The target is a 157-residue chain from an FCB group NADH-quinone oxidoreductase, and it may represent just one domain of the protein. The site is the face of a β-sheet, bordered by loops and by a helical region, and it mixes hydrophobic side chains with polar and charged ones.

The target sequence is: MIDGIKEQKDPNFYIDDIKERFGEKILDTAHPRQSRIYILVDKKDAPEIVKYIFYEYAGRHSISSGVDTPDGVEILYHMALDNQRDIFINVKTLVPREDFRIESIGKDIPAFEWIEREIHELFGVEFVGHPDIRHLLLADDWPEGKYPMRKDFRKDF

The starting design is a helical minibinder of 64 residues: GYEEKMAALMKKFDREAEKLKNGEGSLQEFEYVIDDMAEVALRESDHPREVMRDIMRKEAEVRR

This is the structural model for those sequences.
């Protein structure tokens, strides 16, 4: 049954398409193995590119991760393509400590609301325009400015 | 199954974390293990957000 079988696309198909579409906004790419793509972008461009992957490649199943580094928090948007079984596109960006904000994707795509709240609560990144920035995981009386996954965290309360 | 895949990745996580603590590891290799766990969680877990949160907590402790 030919119509019921979808051929797996080469990861370079996605890299080439994204580079053509976004040009110099793509700072670097890698696919260290067949199924995993990394796309490095500036934080001002990450929301647009993540939304493109969400809508154009059906990257609707996603989670995000954060890592506190000396230069700021690195955010990685892990996006699984619904129609390409083993392909993941990881959009990576740095939110610099000097400007600790990034535009919310959750304001436009509800699927990102929870992840952005989680990263905000745990790392302190401000998601500009986020519709509901409540503590998702921490107690309601958790002190402001205390972010448990930052390197400088000390529980003194 | 999921449990077997995640258990194997947790062993890799522990090994790469120990290497980093001993000054012998590679941050890139450690981060790749984290991303492997995220991929498995995203595709196969009923609770990928909880899994990813737990992974991030463990990573933060290693990098502290």
């Amino acid at each position: 049954m030919i119509d019921g079988i979808k051929e797996q696309k080469d990861p370079n198909f996605y890299i080439d398409d994204i580079k053509e579409r976004f040009g110099e906004k793509i700072l670097d790419t890698a696919h260290p193995r067949q199924s995993r793509i990394y796309i490095l972008v500036d934080k001002k461009d990450a929301p647009e590119i993540v939304k493109y992957i969400f809508y154009e490649y059906a990257g609707r199943h996603s989670i995000s991760s954060g890592v506190d580094t000396p230069d700021g928090v690195e955010i990685l948007y892990h996006m699984a393509l619904d129609n390409q079984r083993d392909i993941f596109i990881n959009v990576k960006t740095l939110v610099p400590r000097e400007d600790f904000r990034i535009e919310s994707i959750g304001k436009d795509i509800p699927a990102f609301e929870w992840i952005e709240r989680e990263i905000h609560e745990l790392f302190g990144v401000e998601f500009v325009g986020h519709p509901d920035i409540r503590h998702l995981l921490l107690a309601d009386d958790w002190p402001e400015g205390k972010y448990p996954m930052r390197k400088d965290f000390r529980k003194d309360f | 199954g999921y449990e077997e895949k995640m258990a194997a990745l947790m062993k890799k996580f522990d090994r790469e974390a120990e290497k980093l603590k001993n000054g012998e590891g590679s941050l890139q290799e450690f981060e790749y293990v984290i991303d492997d766990m995220a991929e498995v969680a995203l595709r196969e877990s009923d609770h990928p957000r909880e899994v990813m949160r737990d992974i991030m907590r463990k990573e933060a402790e290693v990098r502290r």

All structures here are computed, and every verdict on binding is a prediction drawn from a modeled interface, with nothing measured.

In the starting model, the binder's second helix lies across the sheet and reaches the loops, while its third runs by the target's Ile63 to Val67 strand and the helical region. Each round mutates the best design so far, which I call the reference, and is judged against it.

Round 1 makes Asp36Ile, and the variant comes out far behind in the prediction. In the reference, this aspartate on the second helix forms salt bridges with the target's Arg33 and Arg36. Isoleucine offers those arginines no countercharge, which probably explains why the binder can no longer be placed with confidence.

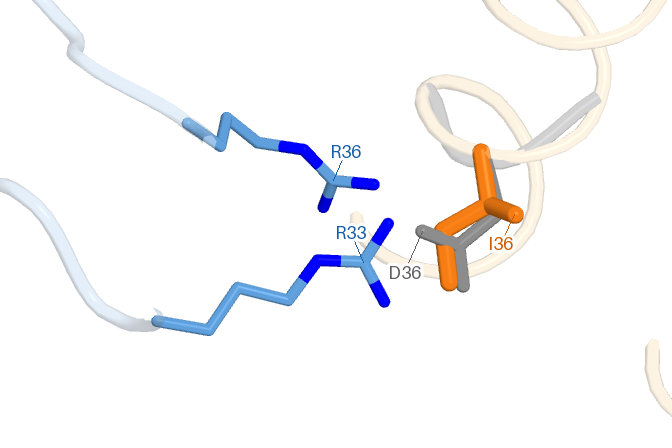
Asp36Ile is overlaid on the reference pose beside target Arg33 and Arg36, with the old side chain gray, the new one orange and target residues blue, as in all the close-ups. Here and below, any dashes link polar atoms that lie close in one sampled model; the text counts only contacts that most of the models share.

Round 2 tries Leu42Phe, and the predicted effect is negative. The leucine, late in the second helix, nestles among the target's His61, Ser62, Ile63 and Phe88, with a backbone hydrogen bond to His61. Phenylalanine keeps only Phe88 from that set and leans on target Ala80, which the binder's Arg43 stops touching. Binder Met56 also loses target Phe123, and gains elsewhere, including a salt bridge from binder Glu31 to target Lys92, do not compensate. The ring seems too bulky to sit where leucine does.

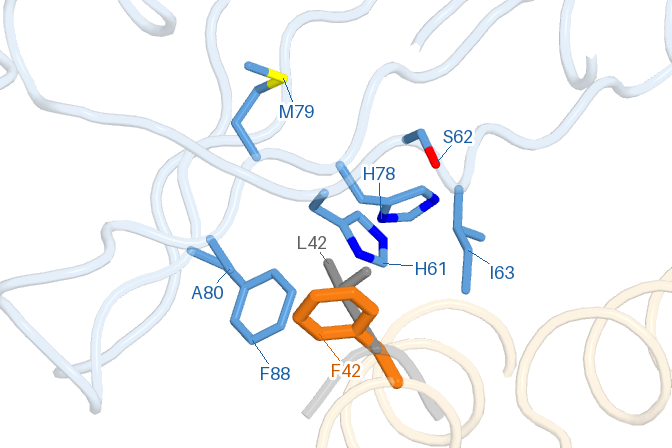
Leu42Phe is shown with target His61, Ser62, Ile63, Ala80 and Phe88.

With Ala38Gly, in round 3, the design is expected to be a weaker binder. The alanine's methyl group rests against the target's His78, and without it no reliable binding mode emerges. Glycine both removes that contact and tends to loosen a helix, so either effect could be responsible.

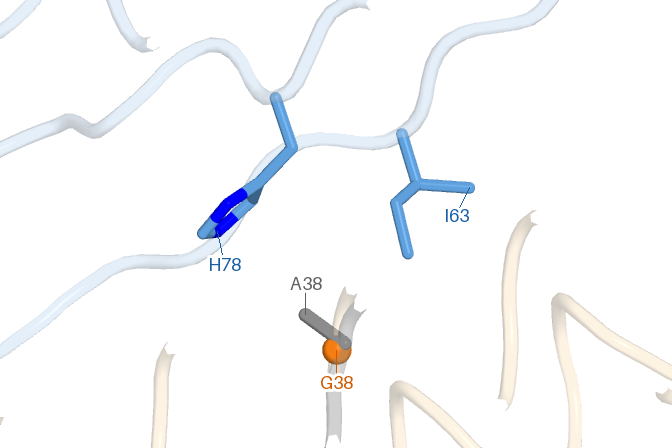
Ala38Gly is overlaid on the reference pose near target Ile63 and His78.

Round 4 combines Leu42Thr/Arg43Glu/Arg49Val, with a large negative predicted effect. Threonine is smaller and more polar than the leucine it replaces. Binder Arg43 normally hydrogen-bonds to the backbone of the target's Arg85 and Ile87, a donor role that glutamate cannot fill, and binder Arg49 lies against target Trp114, which valine may be too short to reach. The complex is too uncertain to divide the blame.

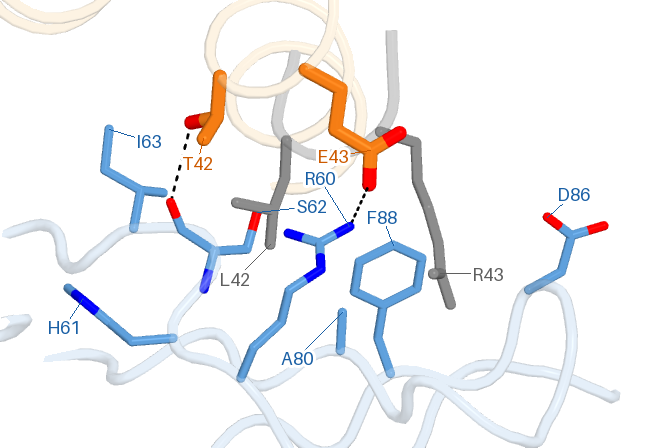
Leu42Thr and Arg43Glu appear with target His61, Ile63, Ala80, Asp86 and Phe88.

Round 5 introduces Glu59Gln in the third helix and comes out ahead in the prediction. The glutamate only grazes the target's Val67, whereas the glutamine settles against it. The two side chains are nearly the same size, so I suspect that a neutral amide is simply easier to hold beside a hydrophobic group than a carboxylate, which prefers to stay hydrated. This variant becomes the reference.

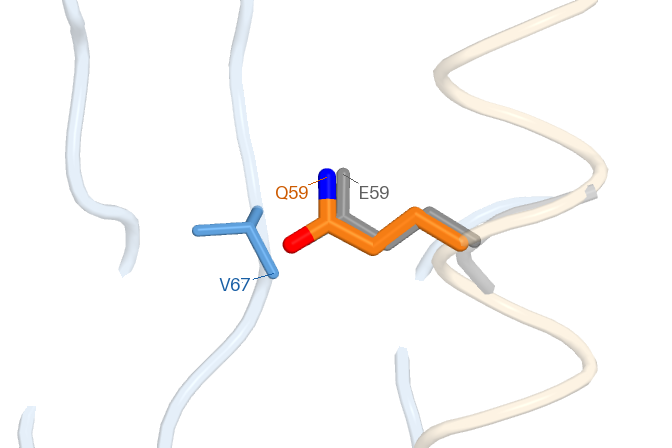
Glu59Gln is shown next to target Val67.

In round 6, Leu42Phe/Met56Ala/Ala60Arg is expected to give a much weaker binder. In the reference, Met56 on the third helix spans the target's Ser65, Gly66, Phe123 and Met149, and binder Ala60 also touches Met149. Trimming the methionine probably leaves a gap, while arginine may crowd the space that alanine occupies. Leu42Phe is already unfavorable alone, and with no dependable model of the complex, the share of each mutation is unknown.

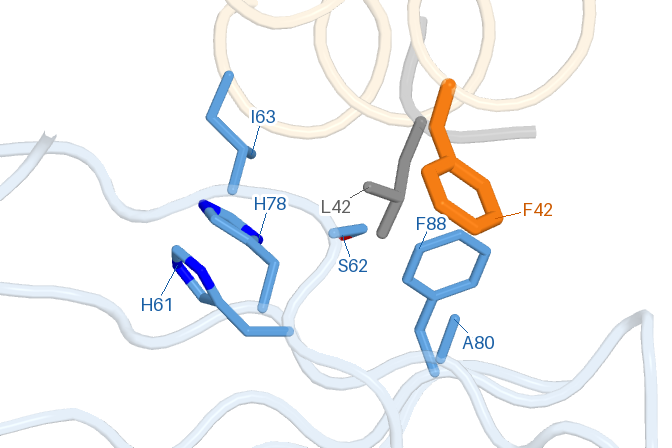
Leu42Phe is drawn among target His61, Ile63, His78, Ala80 and Phe88.

Round 7 pairs Glu31Asn/Leu42Phe, which falls behind in the prediction. Binder Glu31 sits close to the target's Glu74, so asparagine removes a likely repulsion, but it finds no lasting partner of its own. The phenylalanine touches target Ser62, Ala80 and Phe88, again missing His61 and Ile63, and binder Ala38 comes away from target His78. The resemblance to round 2 points toward the ring, although the asparagine is not tested separately.

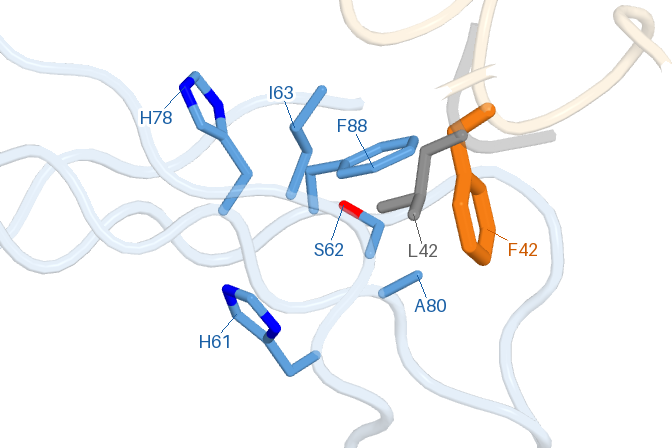
Leu42Phe is seen with target His61, Ser62, Ile63, His78, Ala80 and Phe88.

For Arg49Thr/Met56Tyr, in round 8, the predicted effect is strongly negative. Both positions are on the third helix. Threonine lacks the long arm that arginine lays against the target's Trp114, and tyrosine puts a rigid ring where flexible methionine fits along target Ser65 and Gly66. Lost reach and crowding are both plausible, but the model gives no trustworthy placement in which to check them.

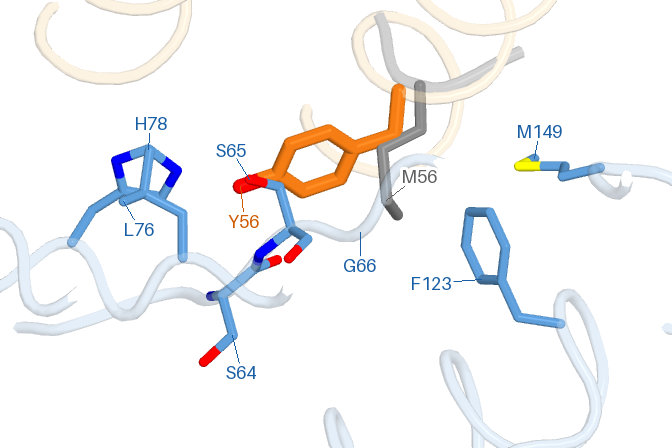
Met56Tyr is overlaid on the reference pose with target Ser65, Gly66, Phe123 and Met149.

Round 9 brings in Tyr32Pro/Leu42Ala/Ala60Tyr and lands far behind in the prediction. The binder's Tyr32 ordinarily lies against the target's Pro32 and Tyr38, and a proline in its place removes the aromatic ring and may distort the second helix. Alanine gives up most of the leucine's hydrophobic surface, while tyrosine at position 60 adds bulk by target Met149. Any of these could account for the failure to dock convincingly.

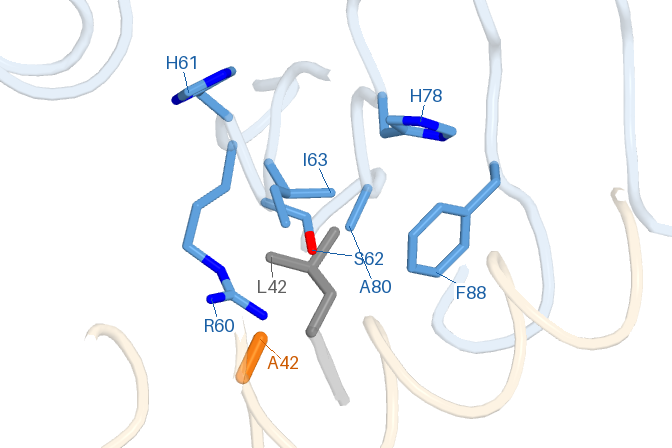
Leu42Ala is shown with target His61, Ser62, Ile63 and Phe88.

Round 10 tests Asp35Gln/Glu39Lys, and a far weaker binder is expected. In the reference, binder Asp35 hydrogen-bonds to target Tyr38, and binder Glu39 pairs with target Arg36 while touching Phe88. The variant adopts a different pose, with both new side chains against the target's Leu137. A lysine facing an arginine is a likely reason to abandon the original arrangement, though the two mutations cannot be separated here.

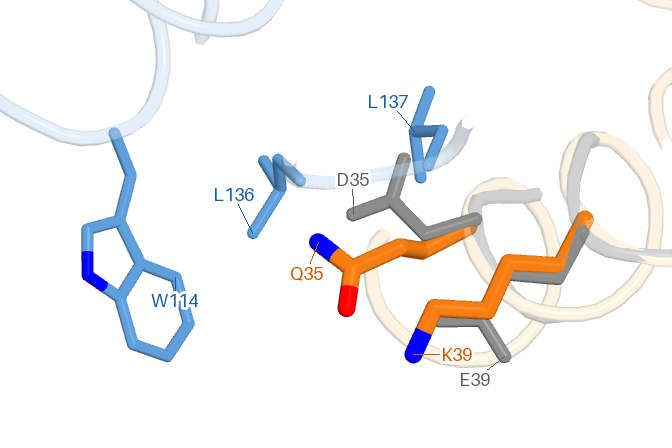
Asp35Gln/Glu39Lys is shown near target Trp114, Leu136 and Leu137, with the old binder overlaid on the variant's pose.

Round 11 tests Glu31His/Asp35Ser, and the predicted effect is positive. Where glutamate faces a like charge, histidine hydrogen-bonds to the target's Glu74 and Lys92 and contacts Val67 and Leu76. Serine stays against target Tyr38 but makes its hydrogen bond to Asn90. Binder Leu27 and Phe30 now reach target Thr69 and Val67, respectively, suggesting that the early part of the second helix sits more snugly on the sheet. The price is the salt bridge from binder Asp36 to target Arg36 and the contact of binder Arg63 with target Val67. Both mutations pass into the reference, and they share the credit.

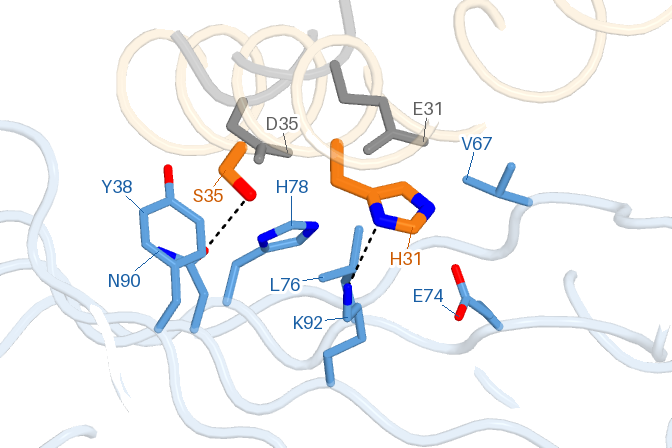
Glu31His/Asp35Ser appears with target Tyr38, Val67, Glu74, Leu76, Asn90 and Lys92.

In round 12, Ser35Tyr/Leu42Ser/Arg57Val comes out a long way behind in the prediction. Tyrosine puts a large ring where serine fits by the target's Tyr38 and Asn90. Serine at position 42 strips away the leucine's hydrophobic bulk, and valine is unlikely to match the reach of binder Arg57 to target Leu122 and Met149. The variant has no well-defined position on the target, so these are inferences from the old contacts.

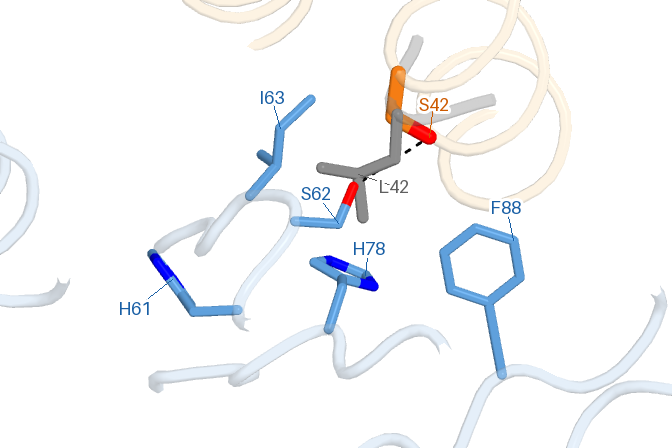
Leu42Ser is drawn with target His61, Ser62, Ile63, His78 and Phe88.

Round 13 makes Arg49Leu/Gln59Asn, and the predicted effect is large and negative. Leucine retains the arginine's contacts with target Ile63 and Trp114. Asparagine keeps the hydrogen bond to the backbone of target Gly66 but, being a methylene shorter, loses Val67. Binder Met56 trades target Leu122 and Phe123 for Ile115, binder Ala60 picks up Phe123, and binder His31 loses its hydrogen bond to target Lys92. The third helix may have shifted, but these modest changes do not fully explain so large a drop.

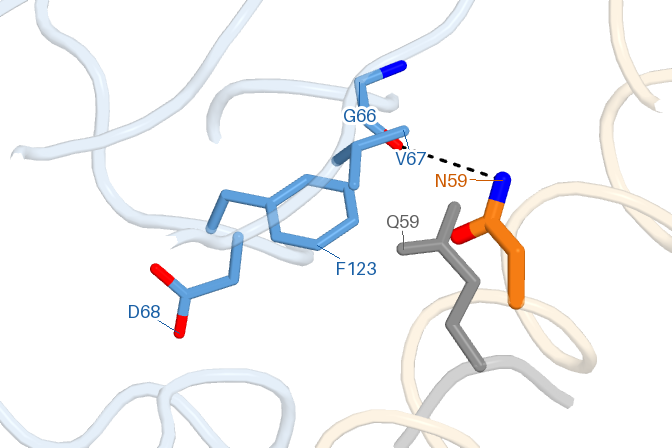
Gln59Asn is shown beside target Gly66, Val67, Asp68 and Phe123.

Round 14 applies Leu27Ile/His31Glu/Val62Leu, and the result is expected to be a stronger binder. Isoleucine keeps the contact with target Thr69, and neither residue at binder position 62 engages the target consistently. The restored Glu31 is still near target Glu74, but now forms a salt bridge with Lys92 and lies against Val67 and Leu76. Binder Asp36 regains its bridge to target Arg36 and binder Met56 adds target Ile115, while binder Glu39 and Gln59 lose their packing against target Arg36 and Val67, respectively. The added charge pairing may be what helps, though no mutation is isolated. All three are carried forward.

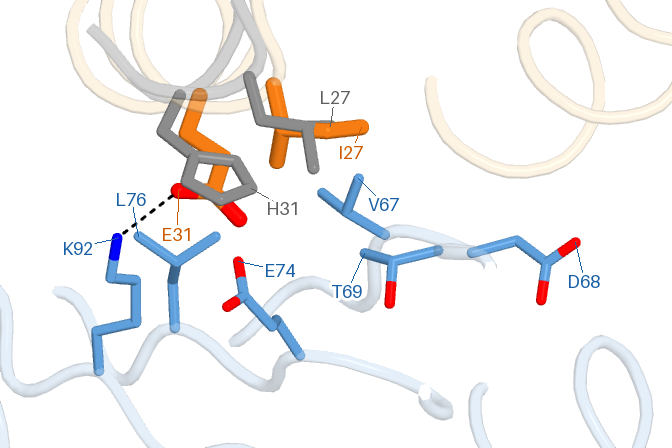
His31Glu and Leu27Ile appear with target Val67, Thr69, Glu74, Leu76 and Lys92.

Arg63Leu, in round 15, comes out about level in the prediction. The arginine, near the binder's C-terminus, hydrogen-bonds to the backbone of target Asp68, whereas leucine makes no persistent contact. A bond at the fringe of an interface competes with water and may be worth little. The reference keeps its arginine.

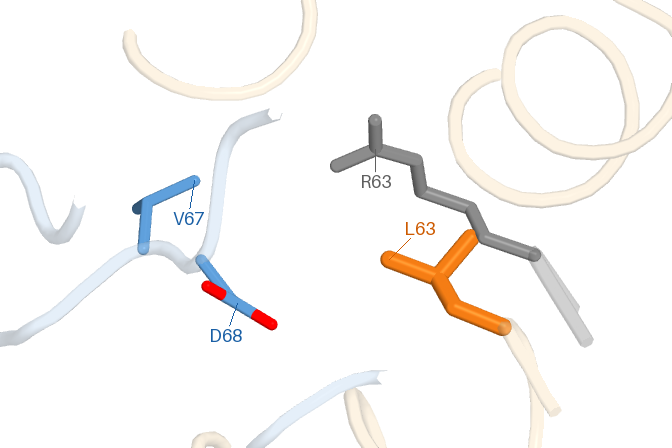
Arg63Leu is shown near target Val67 and Asp68.

Round 16 makes Tyr32Phe, and the predicted effect is essentially neutral. Phenylalanine still rests on the target's Tyr38, although it no longer touches target Pro32. The ring therefore seems to do the useful work, with the hydroxyl dispensable. The reference is unchanged.

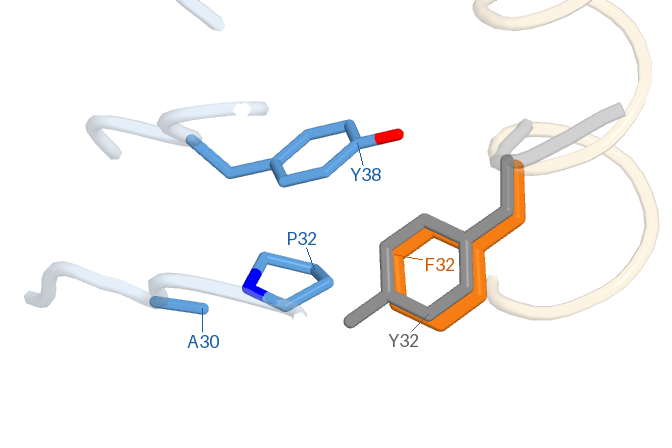
Tyr32Phe is drawn with target Ala30, Pro32 and Tyr38.

Round 17 tries Met52Gln, which comes out behind in the prediction. Like the methionine, glutamine on the third helix touches target Ile63, and it adds hydrogen bonds to Ser65 and the backbone of Ser64. Target Ile63 also gains a contact with binder Ala38 and loses one with binder Arg49. Presumably the new hydrogen bonds fail to repay the cost of taking an amide out of water and setting it against a hydrophobic surface. Methionine stays.

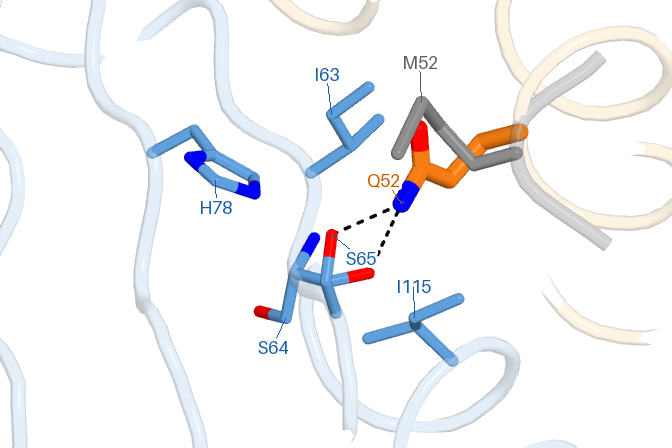
Met52Gln is shown with target Ile63, Ser64, Ser65, His78 and Ile115.

The best design overall is the reference established in round 14: GYEEKMAALMKKFDREAEKLKNGEGSIQEFEYVISDMAEVALRESDHPREVMRDIMRKQAELRR

It differs from the start by Leu27Ile/Asp35Ser/Glu59Gln/Val62Leu, position 31 having returned to glutamate. Its interface is modeled with confidence, and it is expected to be a much stronger binder than the starting design.

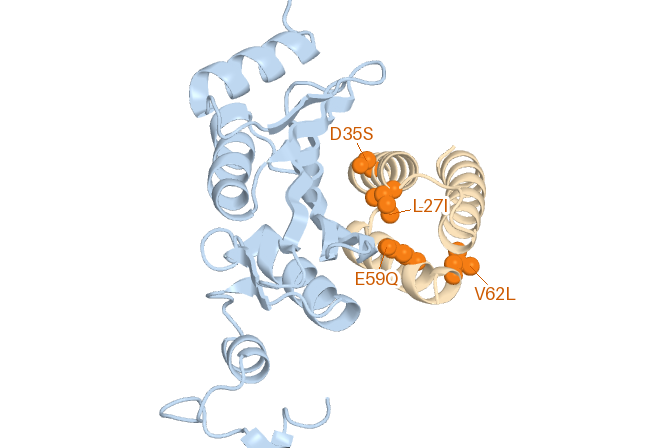
The whole final complex is shown with the target pale blue, the binder pale orange and the side chains that differ from the start as orange spheres.

What the predictions favor against this target is a pair of helices with closely fitted nonpolar side chains in the middle. Binder position 42 prefers leucine, against the target's His61, Ile63 and Phe88. Phenylalanine does worse there, and smaller residues appear only in combinations that fall far behind. Alanine is favored over glycine at binder position 38, and methionine over glutamine at 52. Binder Met56, which links target Ser65 to the hydrophobic patch of Ile115, Ile119, Leu122 and Phe123, looks worth keeping, as do the binder's Arg43, Arg49 and Arg57, although the evidence for these comes only from combined mutations.

Around that center, the predictions favor acids at binder positions 36 and, less certainly, 39, facing the basic patch of target Arg33 and Arg36. They favor glutamine at binder position 59, beside target Gly66 to Asp68, and a small serine at 35 together with a residue at 31 that can engage target Lys92. Binder position 32 accepts either tyrosine or phenylalanine, and 63 tolerates losing its hydrogen bond. The changes to avoid are removing or reversing the charges opposite the target's arginines, adding bulk or polarity to the nonpolar center, and putting glycine or proline into the second helix.